The target was a DUF2605 domain-containing protein from Cyanobacteriota.

Target sequence: MSRPHIPEPSLLKKVLEPLLEDFQYWFERSRTFLETETIEFLETHEQQDLLHRVIKAQQEVNSAKMMLEATGCQAGVDMSVLMPWHHLLTECWQISMRFRAQHSQALNVRE

Starting nanobody, numbered sequentially rather than by an antibody scheme: QVQLQESGGGLVQPGGSLRLSCAASGTGVNLNSMGWYRQAPGKERELVASILSAGLTNYAESVEGRFTISRDNVKNTLYLQMNSLKPEDTAMYYCRDERRGSWGQGTQVTVSS

This is the structural model for those sequences.
């Protein structure tokens, strides 16, 4: 049984990599949404600011994933970095939810 | 094709506790990106807590330290433990599967003396 005070690189990679892939997925979806829709309950500068923050976070996540792969060990993504990413993602979820609620009455079903 | 059903709401006095459950069923069920939301009368629905695939959690400032989101992947059930409840926590509470955009039907929580 390994001692818990020395984390194993393969265990950290198995936990961290799926999380980084989650962030990649969500930030890409959020970026596309913010680039392609006009969100009428946001001022133009508010939407642009959010988009810039999402793009920055996306770049940070991509860099962290490349670093993890290049080192094969705990290149380290501290909670001080993960928590702001998670918070930004929840901000995007709430805006997307509000946007869809306003458009749920529209006949936009192209299935 | 995930169906979500909340339960565990009710009437409780200030300072009390409730545990909400969200049972997920259907094909391809997983609880990797889930959220609890609430909507008080006359207000917009707001995110209360969220949980991601590796167990990373996030909470609205108004509930941090009082509410705990968790999940049981064997039972396909999401939980919200709510402690130190306040009248402003009164709302309809919903769980959401974030990737599928699916909502439950909601469960009412009323905090009143």
């Amino acid at each position: 049984m390994s001692r818990p005070h020395i984390p194993e690189p393969s265990l950290l990679k198995k936990v961290l990599e799926p999380l980084l892939e989650d962030f990649q997925y969500w930030f890409e979806r959020s970026r596309t949404f913010l680039e392609t829709e006009t969100i009428e309950f946001l001022e133009t500068h508010e939407q642009q600011d959010l988009l810039h923050r999402v793009i920055k976070a996306q770049q940070e996540v991509n860099s962290a994933k490349m670093m993890l792969e290049a080192t094969g060990c705990q290149a380290g993504v501290d909670m001080s970095v993960l928590m702001p990413w998670h918070h930004l993602l929840t901000e995007c979820w709430q805006i997307s939810m509000r946007f869809r609620a306003q458009h749920s009455q529209a006949l936009n079903v192209r299935e | 094709q995930v169906q979500l059903q909340e339960s565990g709401g009710g009437l409780v006095q200030p300072g009390g506790s409730l545990r909400l459950s969200c049972a997920a069923s259907g094909t391809g069920v997983n609880l990797n990106s889930m959220g609890w939301y609430r909507q008080a009368p006359g207000k917009e629905r707001e995110l209360v807590a969220s949980i991601l695939s590796a167990g990373l959690t996030n909470y609205a400032e108004s509930v941090e330290g009082r509410f705990t989101i968790s999940r049981d992947n064997v039972k396909n059930t999401l939980y919200l433990q709510m402690n130190s409840l306040k009248p402003e926590d009164t709302a309809m509470y919903y769980c959401r599967d974030e990737r599928r955009g699916s909502w439950g039907q909601g469960t009412q929580v009323t905090v009143s003396s």

All structures and binding outcomes described here were computed, not measured.

## Round 1

The combined result of N32→R, S53→A and G55→D was much better predicted binding, and this design became the current lead. In CDR1, N32 had made no stable contact, whereas R32 formed salt bridges with target E21 and D22 and hydrogen-bonded to the P18 backbone. In CDR2, A53 gave up serine's side-chain hydrogen bond to target D22, kept the backbone one and settled against P18 and L19. Binder position 55 made no lasting contact before or after. This round alone could not apportion the gain.

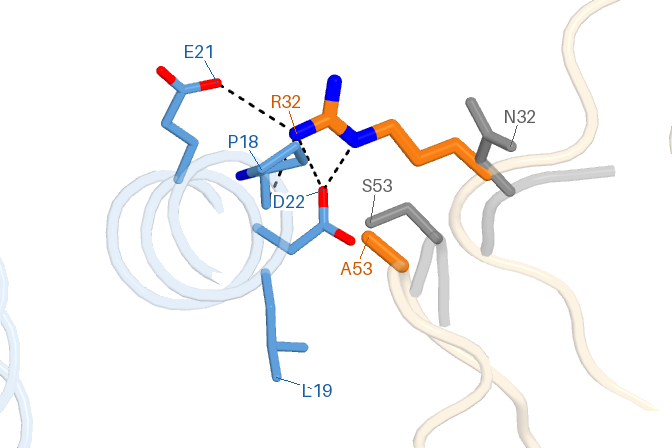
S53→A and N32→R with target P18, L19, E21 and D22 (old side chains gray, new ones orange, target residues blue). Throughout, dashed lines are the polar contacts of just the one model drawn; the discussion ignores those that don't recur across predictions.

## Round 2

L52→Y left the nanobody a far weaker binder in prediction. This CDR2 leucine had nestled among target L19, F23, H86 and W93. Tyrosine lost L19, reached D22, W26 and L89, and hydrogen-bonded to H86, but the pose shifted and binder R32 lost its salt bridge to target D22. The ring probably fitted only by displacing the binder.

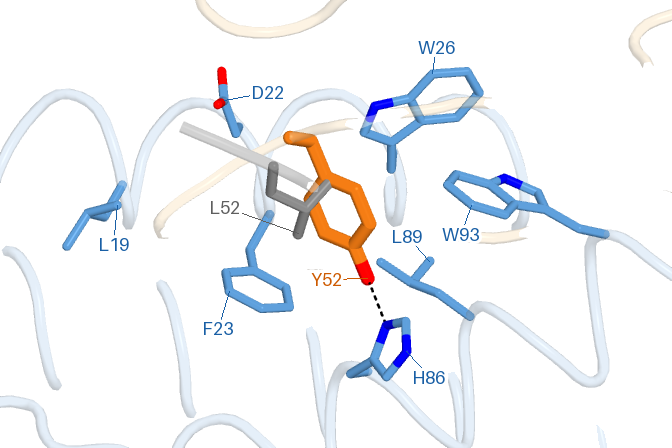
L52→Y among target L19, D22, F23, W26, H86, L89 and W93.

## Round 3

L52→P, T57→Y and R99→Y, placed in the current lead, shifted predicted binding very unfavorably. No reliable pose emerged to explain this. Binder T57 had only grazed the target, but the other swaps removed the L52 side chain and the CDR3 arginine that paired with target D22 and lay against Y25 and W26.

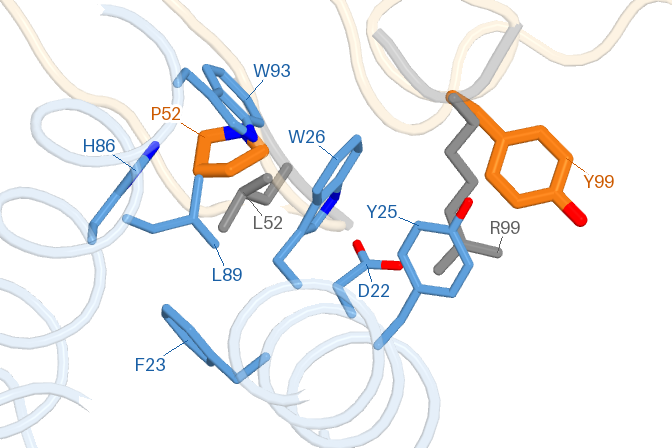
L52→P and R99→Y, overlaid on the earlier pose, with target D22, F23, Y25, W26, H86 and W93.

## Round 4

The variant with I51→T, L56→V and E98→D was flagged as probably much looser than the current lead. Binder position 51 merely brushed target H86 either way. In CDR2, V56 retained target L19 and H86 but lost F23, M79 and L82, while in CDR3, D98 kept target W26 but lost W93. Either shortening could have been costly.

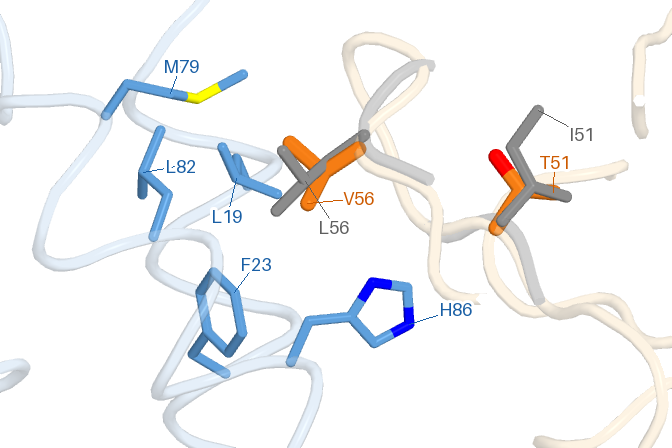
L56→V and I51→T with target L19, F23, M79, L82 and H86.

## Round 5

Grafting E98→R onto the current lead greatly loosened its modelled grip. Arginine still lay against target W26 and W93 and even added a salt bridge to E111, the target's last residue. However, binder S33 lost target W93, and binder L56 lost target M79. A salt bridge to a possibly mobile chain end may be worth little, though the contacts did not fully explain the decline.

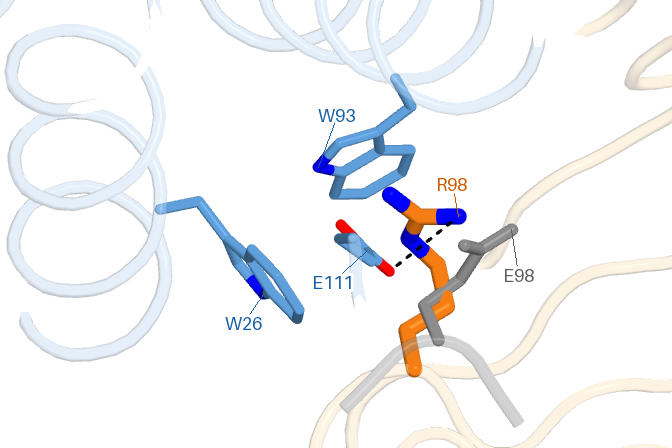
E98→R with target W26, W93 and E111.

## Round 6

The net effect of the reversion R32→N was poorer predicted binding. Asparagine only skimmed target D22, forfeiting the salt bridges to E21 and D22 and the bond to the P18 backbone. This isolated R32 as a contributor to the first round's gain, probably because a long, positive side chain suits that acidic patch.

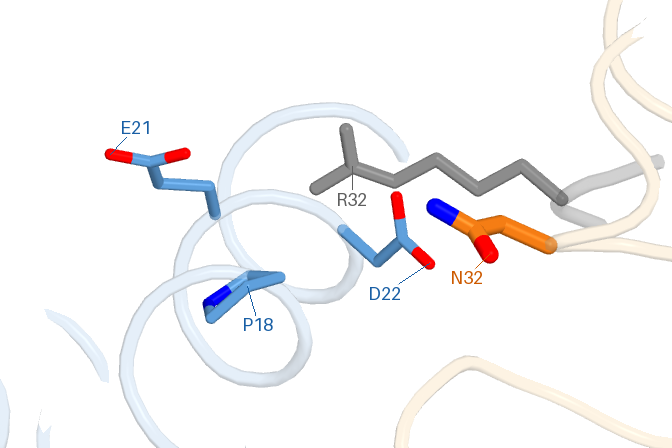
R32→N with target P18, E21 and D22.

## Round 7

N58→Y made the nanobody a weaker predicted binder. The CDR2 tyrosine kept asparagine's contacts with target H86 and T90 and added H87, but binder S33 and S50 both lost their packing against target W93. The extra bulk may have disturbed the neighboring fit.

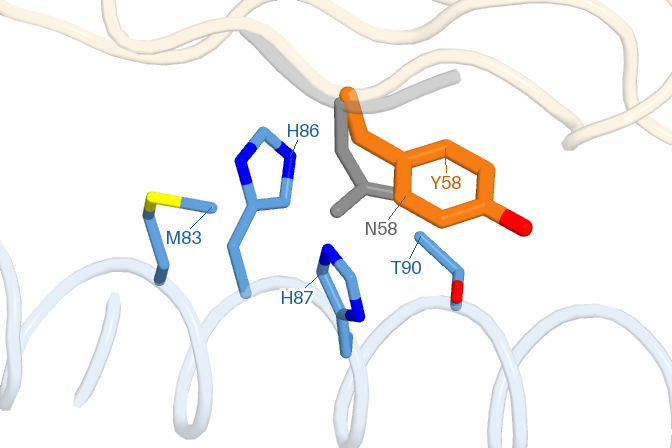
N58→Y with target M83, H86, H87 and T90.

## Round 8

L56→V, introduced alone into the current lead, moved computed binding sharply for the worse. As in round 4, valine touched target L19 and H86 but fell short of F23, M79 and L82. Hydrophobicity was apparently insufficient without leucine's reach.

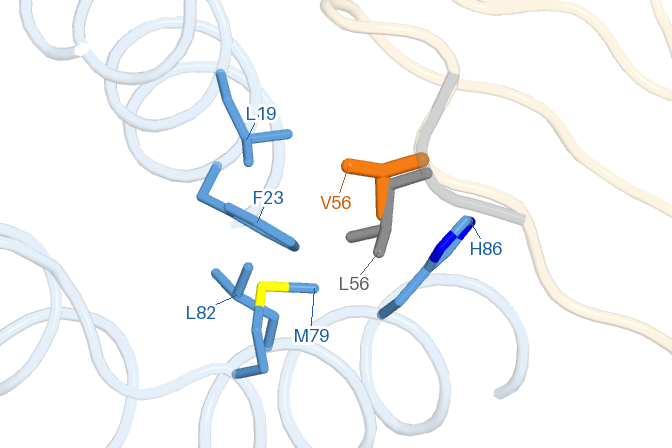
L56→V with target L19, F23, M79, L82 and H86.

## Round 9

The combination of L52→M, N58→L and R99→H was marked as likely far looser than the current lead. M52 exchanged target L19, H86 and W93 for D22, W26 and L89, and L58 traded target H86 for W93. H99 offered target D22 a hydrogen bond in place of a salt bridge. The pose moved, and binder R32 lost its hold on target D22. No single swap could be blamed.

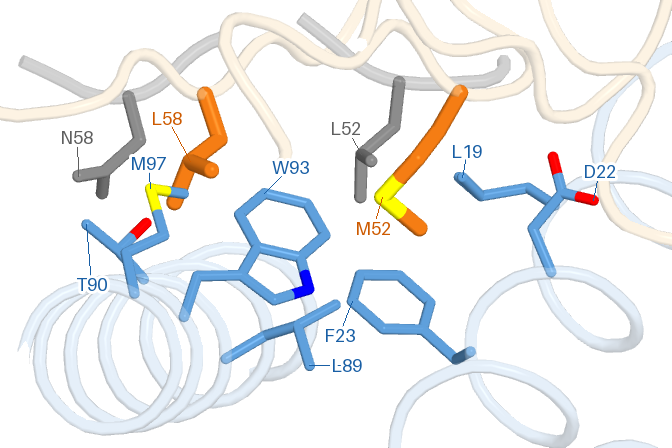
L52→M and N58→L with target L19, D22, F23, L89, T90 and W93.

## Round 10

Building L56→G into the current lead severely weakened its predicted hold. Glycine scarcely met target H86 and lost leucine's packing against L19, F23, M79 and L82. Binder A53 and A54 also came away from target L19. Together with the valine result, this suggested that L56 anchors CDR2 on a hydrophobic patch.

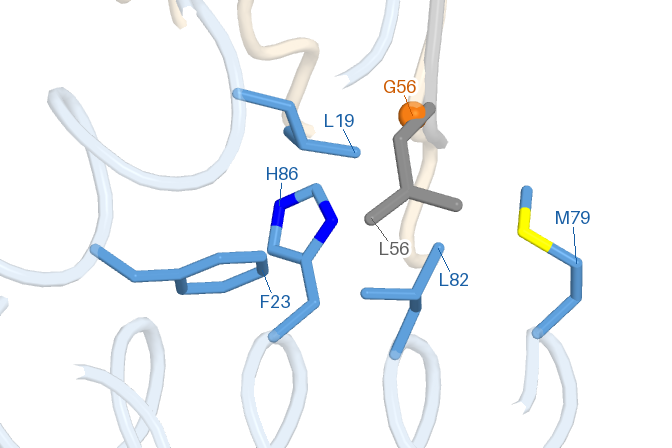
L56→G with target L19, F23, M79, L82 and H86.

## Round 11

The outcome of R32→K, S50→P and N58→P was much poorer predicted binding. The complex could not be modelled with confidence, leaving the cause unresolved. Binder S50 had hydrogen-bonded to target H86, and binder N58 had rested on target H86 and T90. Prolines, which restrict the backbone and lack its amide hydrogen, may have distorted CDR2.

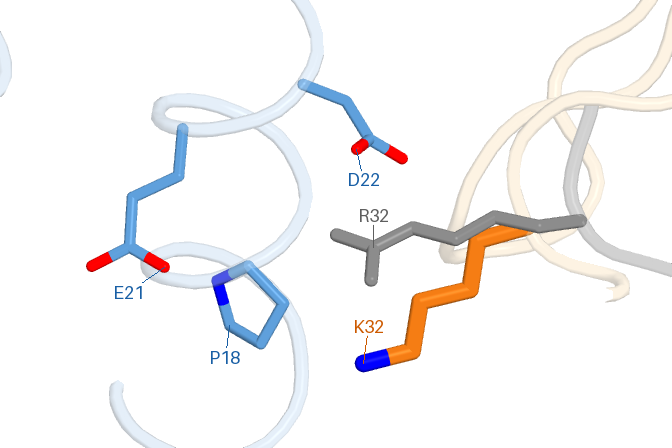
R32→K with target P18, E21 and D22.

## Round 12

S33→M, A54→F and T57→H left a design expected to bind far more weakly. In CDR1, S33 had hydrogen-bonded to target W26 and packed against W26 and W93, whereas methionine lay against D22. F54 left target L19 for V15, L16 and M79, and H57 remained peripheral. Binder R32 also lost its salt bridge to target E21. The larger side chains may together have crowded the interface.

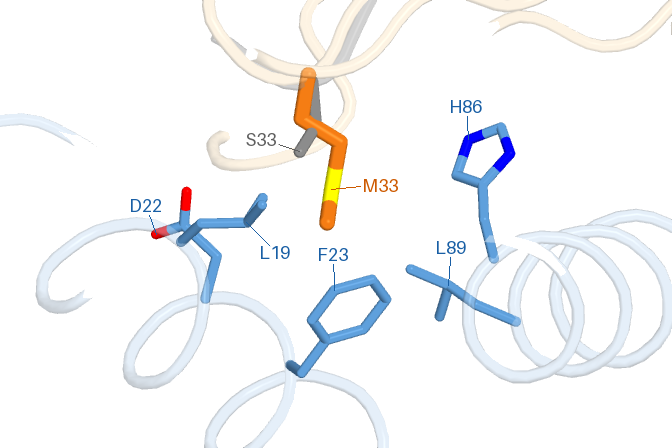
S33→M, with the old binder overlaid on the new pose, near target L19, D22, F23, H86 and L89.

## Round 13

E98→D, placed alone in the current lead, shifted predicted binding strongly downward. Aspartate preserved the charge and still touched target W26 and W93, but binder S33 no longer packed against either ring, and binder S50 lost target W93. Since arginine had also fared badly, glutamate's combination of length and charge may matter here.

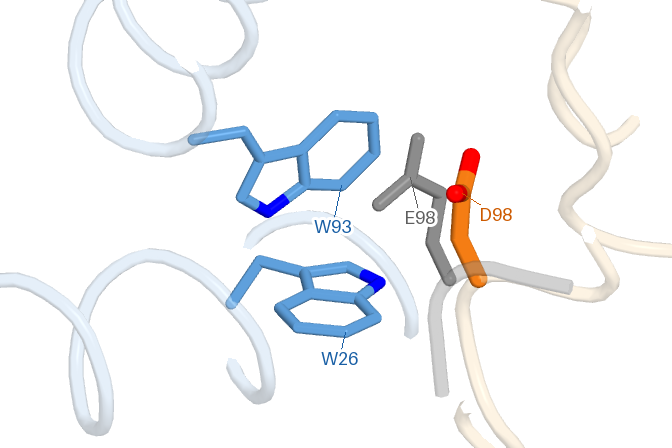
E98→D with target W26 and W93.

## Round 14

R32→G was flagged as probably binding much more loosely than the current lead. Glycine lost the interactions with target P18 and E21 and hardly reached D22. The pose slid, separating binder Y37 from target M97 and undoing binder S33's packing on the target tryptophans. The penalty exceeded asparagine's, perhaps because glycine also made the loop more flexible.

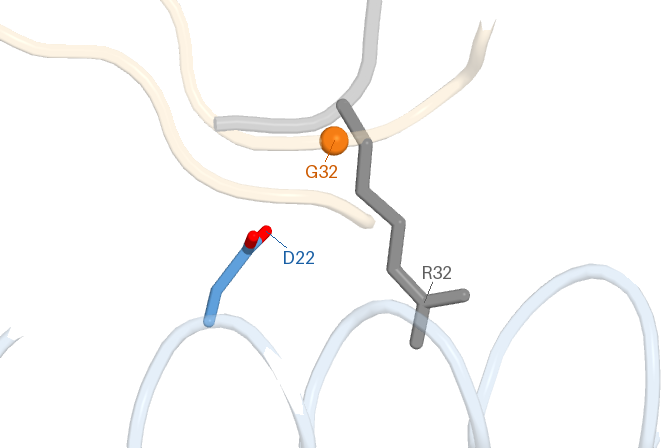
R32→G near target D22, with the old binder overlaid on the new pose.

## Round 15

Grafting R32→G, S33→N and A53→S onto the current lead greatly loosened its computed grip. G32 again only grazed target D22, while N33 hydrogen-bonded to target D22 and W26. S53 bonded to target D22 but lacked alanine's packing on P18 and L19. The binder adopted a different pose. Glycine had been very damaging alone and could account for the decline, obscuring the other swaps' effects.

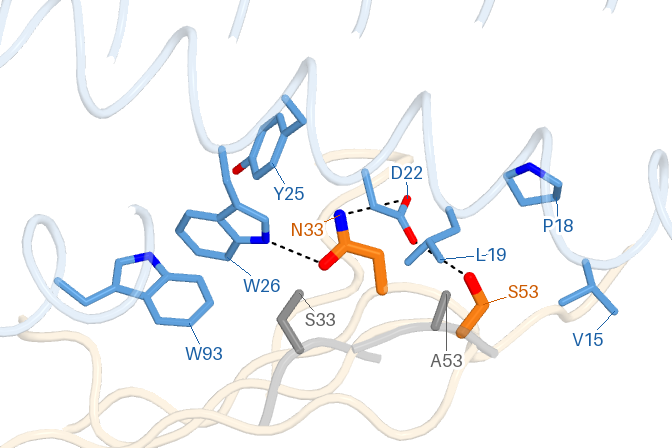
A53→S and S33→N with target P18, L19, D22, W26 and W93.

## Round 16

The overall result of S50→N, L52→F and R99→K was far poorer predicted binding. Each new residue retained its predecessor's contacts, and F52 added target L89, so direct contacts did not explain the result. Binder R32 lost packing on target D22, as did binder S33 on target W26 and W93, hinting at a subtly altered fit.

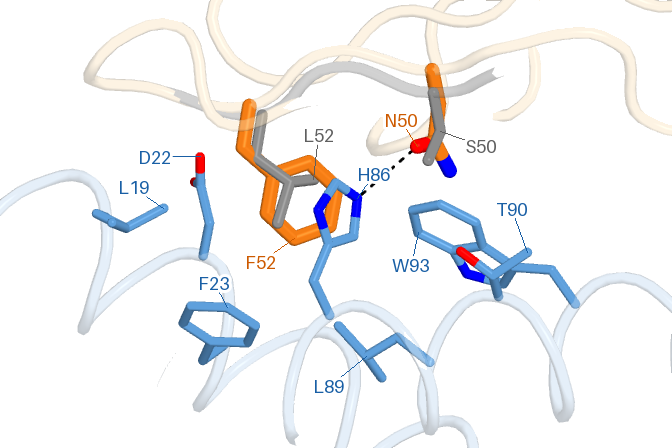
L52→F and S50→N with target L19, F23, H86, L89 and W93.

## Round 17

S33→N alone made the nanobody a stronger predicted binder, and it became the current lead. Asparagine gave up serine's packing on target W26 and W93, kept the hydrogen bond to W26 and added one to D22. Its amide probably helped by bridging these residues, a benefit not apparent alongside the other swaps of round 15.

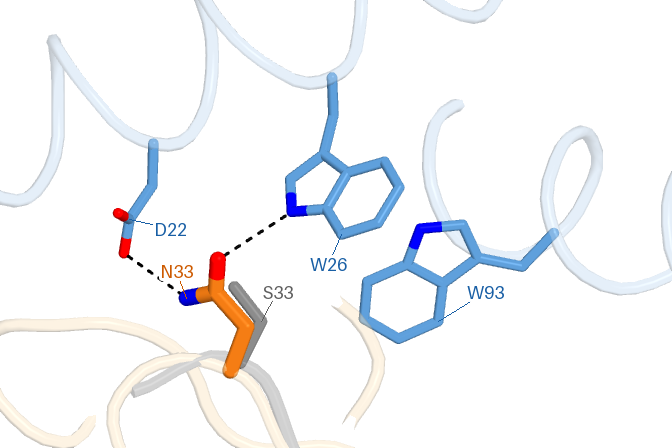
S33→N with target D22, W26 and W93.

## Final design and target preferences

The best design carried N32→R, S33→N, S53→A and G55→D. Its interface was confidently modelled, and it was predicted to bind far better than the starting nanobody.

Final sequence: QVQLQESGGGLVQPGGSLRLSCAASGTGVNLRNMGWYRQAPGKERELVASILAADLTNYAESVEGRFTISRDNVKNTLYLQMNSLKPEDTAMYYCRDERRGSWGQGTQVTVSS

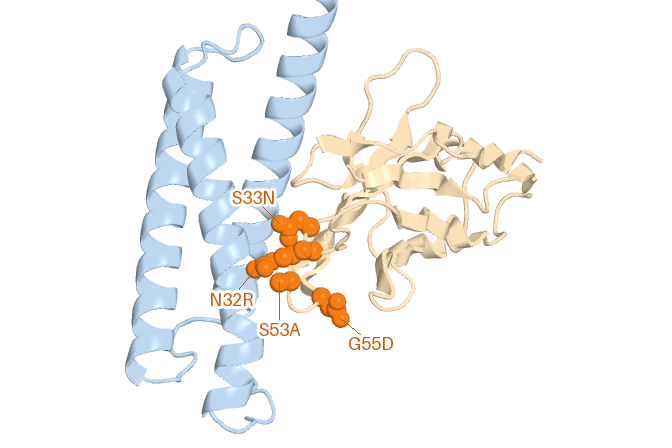
The final complex, with the target pale blue, the binder pale orange and side chains that differ from the start as orange spheres.

The predictions favored a binder that meets target E21 and D22 with a long, positive arginine at position 32, and links target D22 and W26 through a compact amide at 33. Binder A53 fitted against target P18 and L19, although neither it nor D55 was tested alone. For the largely hydrophobic surface around target L19, F23 and H86, leucines were favored at binder positions 52 and 56. Beside target W26 and W93, glutamate was preferred at binder position 98.

Binder S50 and R99 supplied further polar contacts but were changed only in combinations. Framework residues Y37, E44, R45, L47 and W103, never varied, met the target helix bearing T90, Q94, M97 and R98.

The predictions disfavored shortening binder residues 32, 56 or 98, reversing the charge at 98, and placing tyrosine at 52 or 58, as well as combinations that put proline in CDR2. Extra contacts were a poor guide when they came at the expense of the surrounding fit.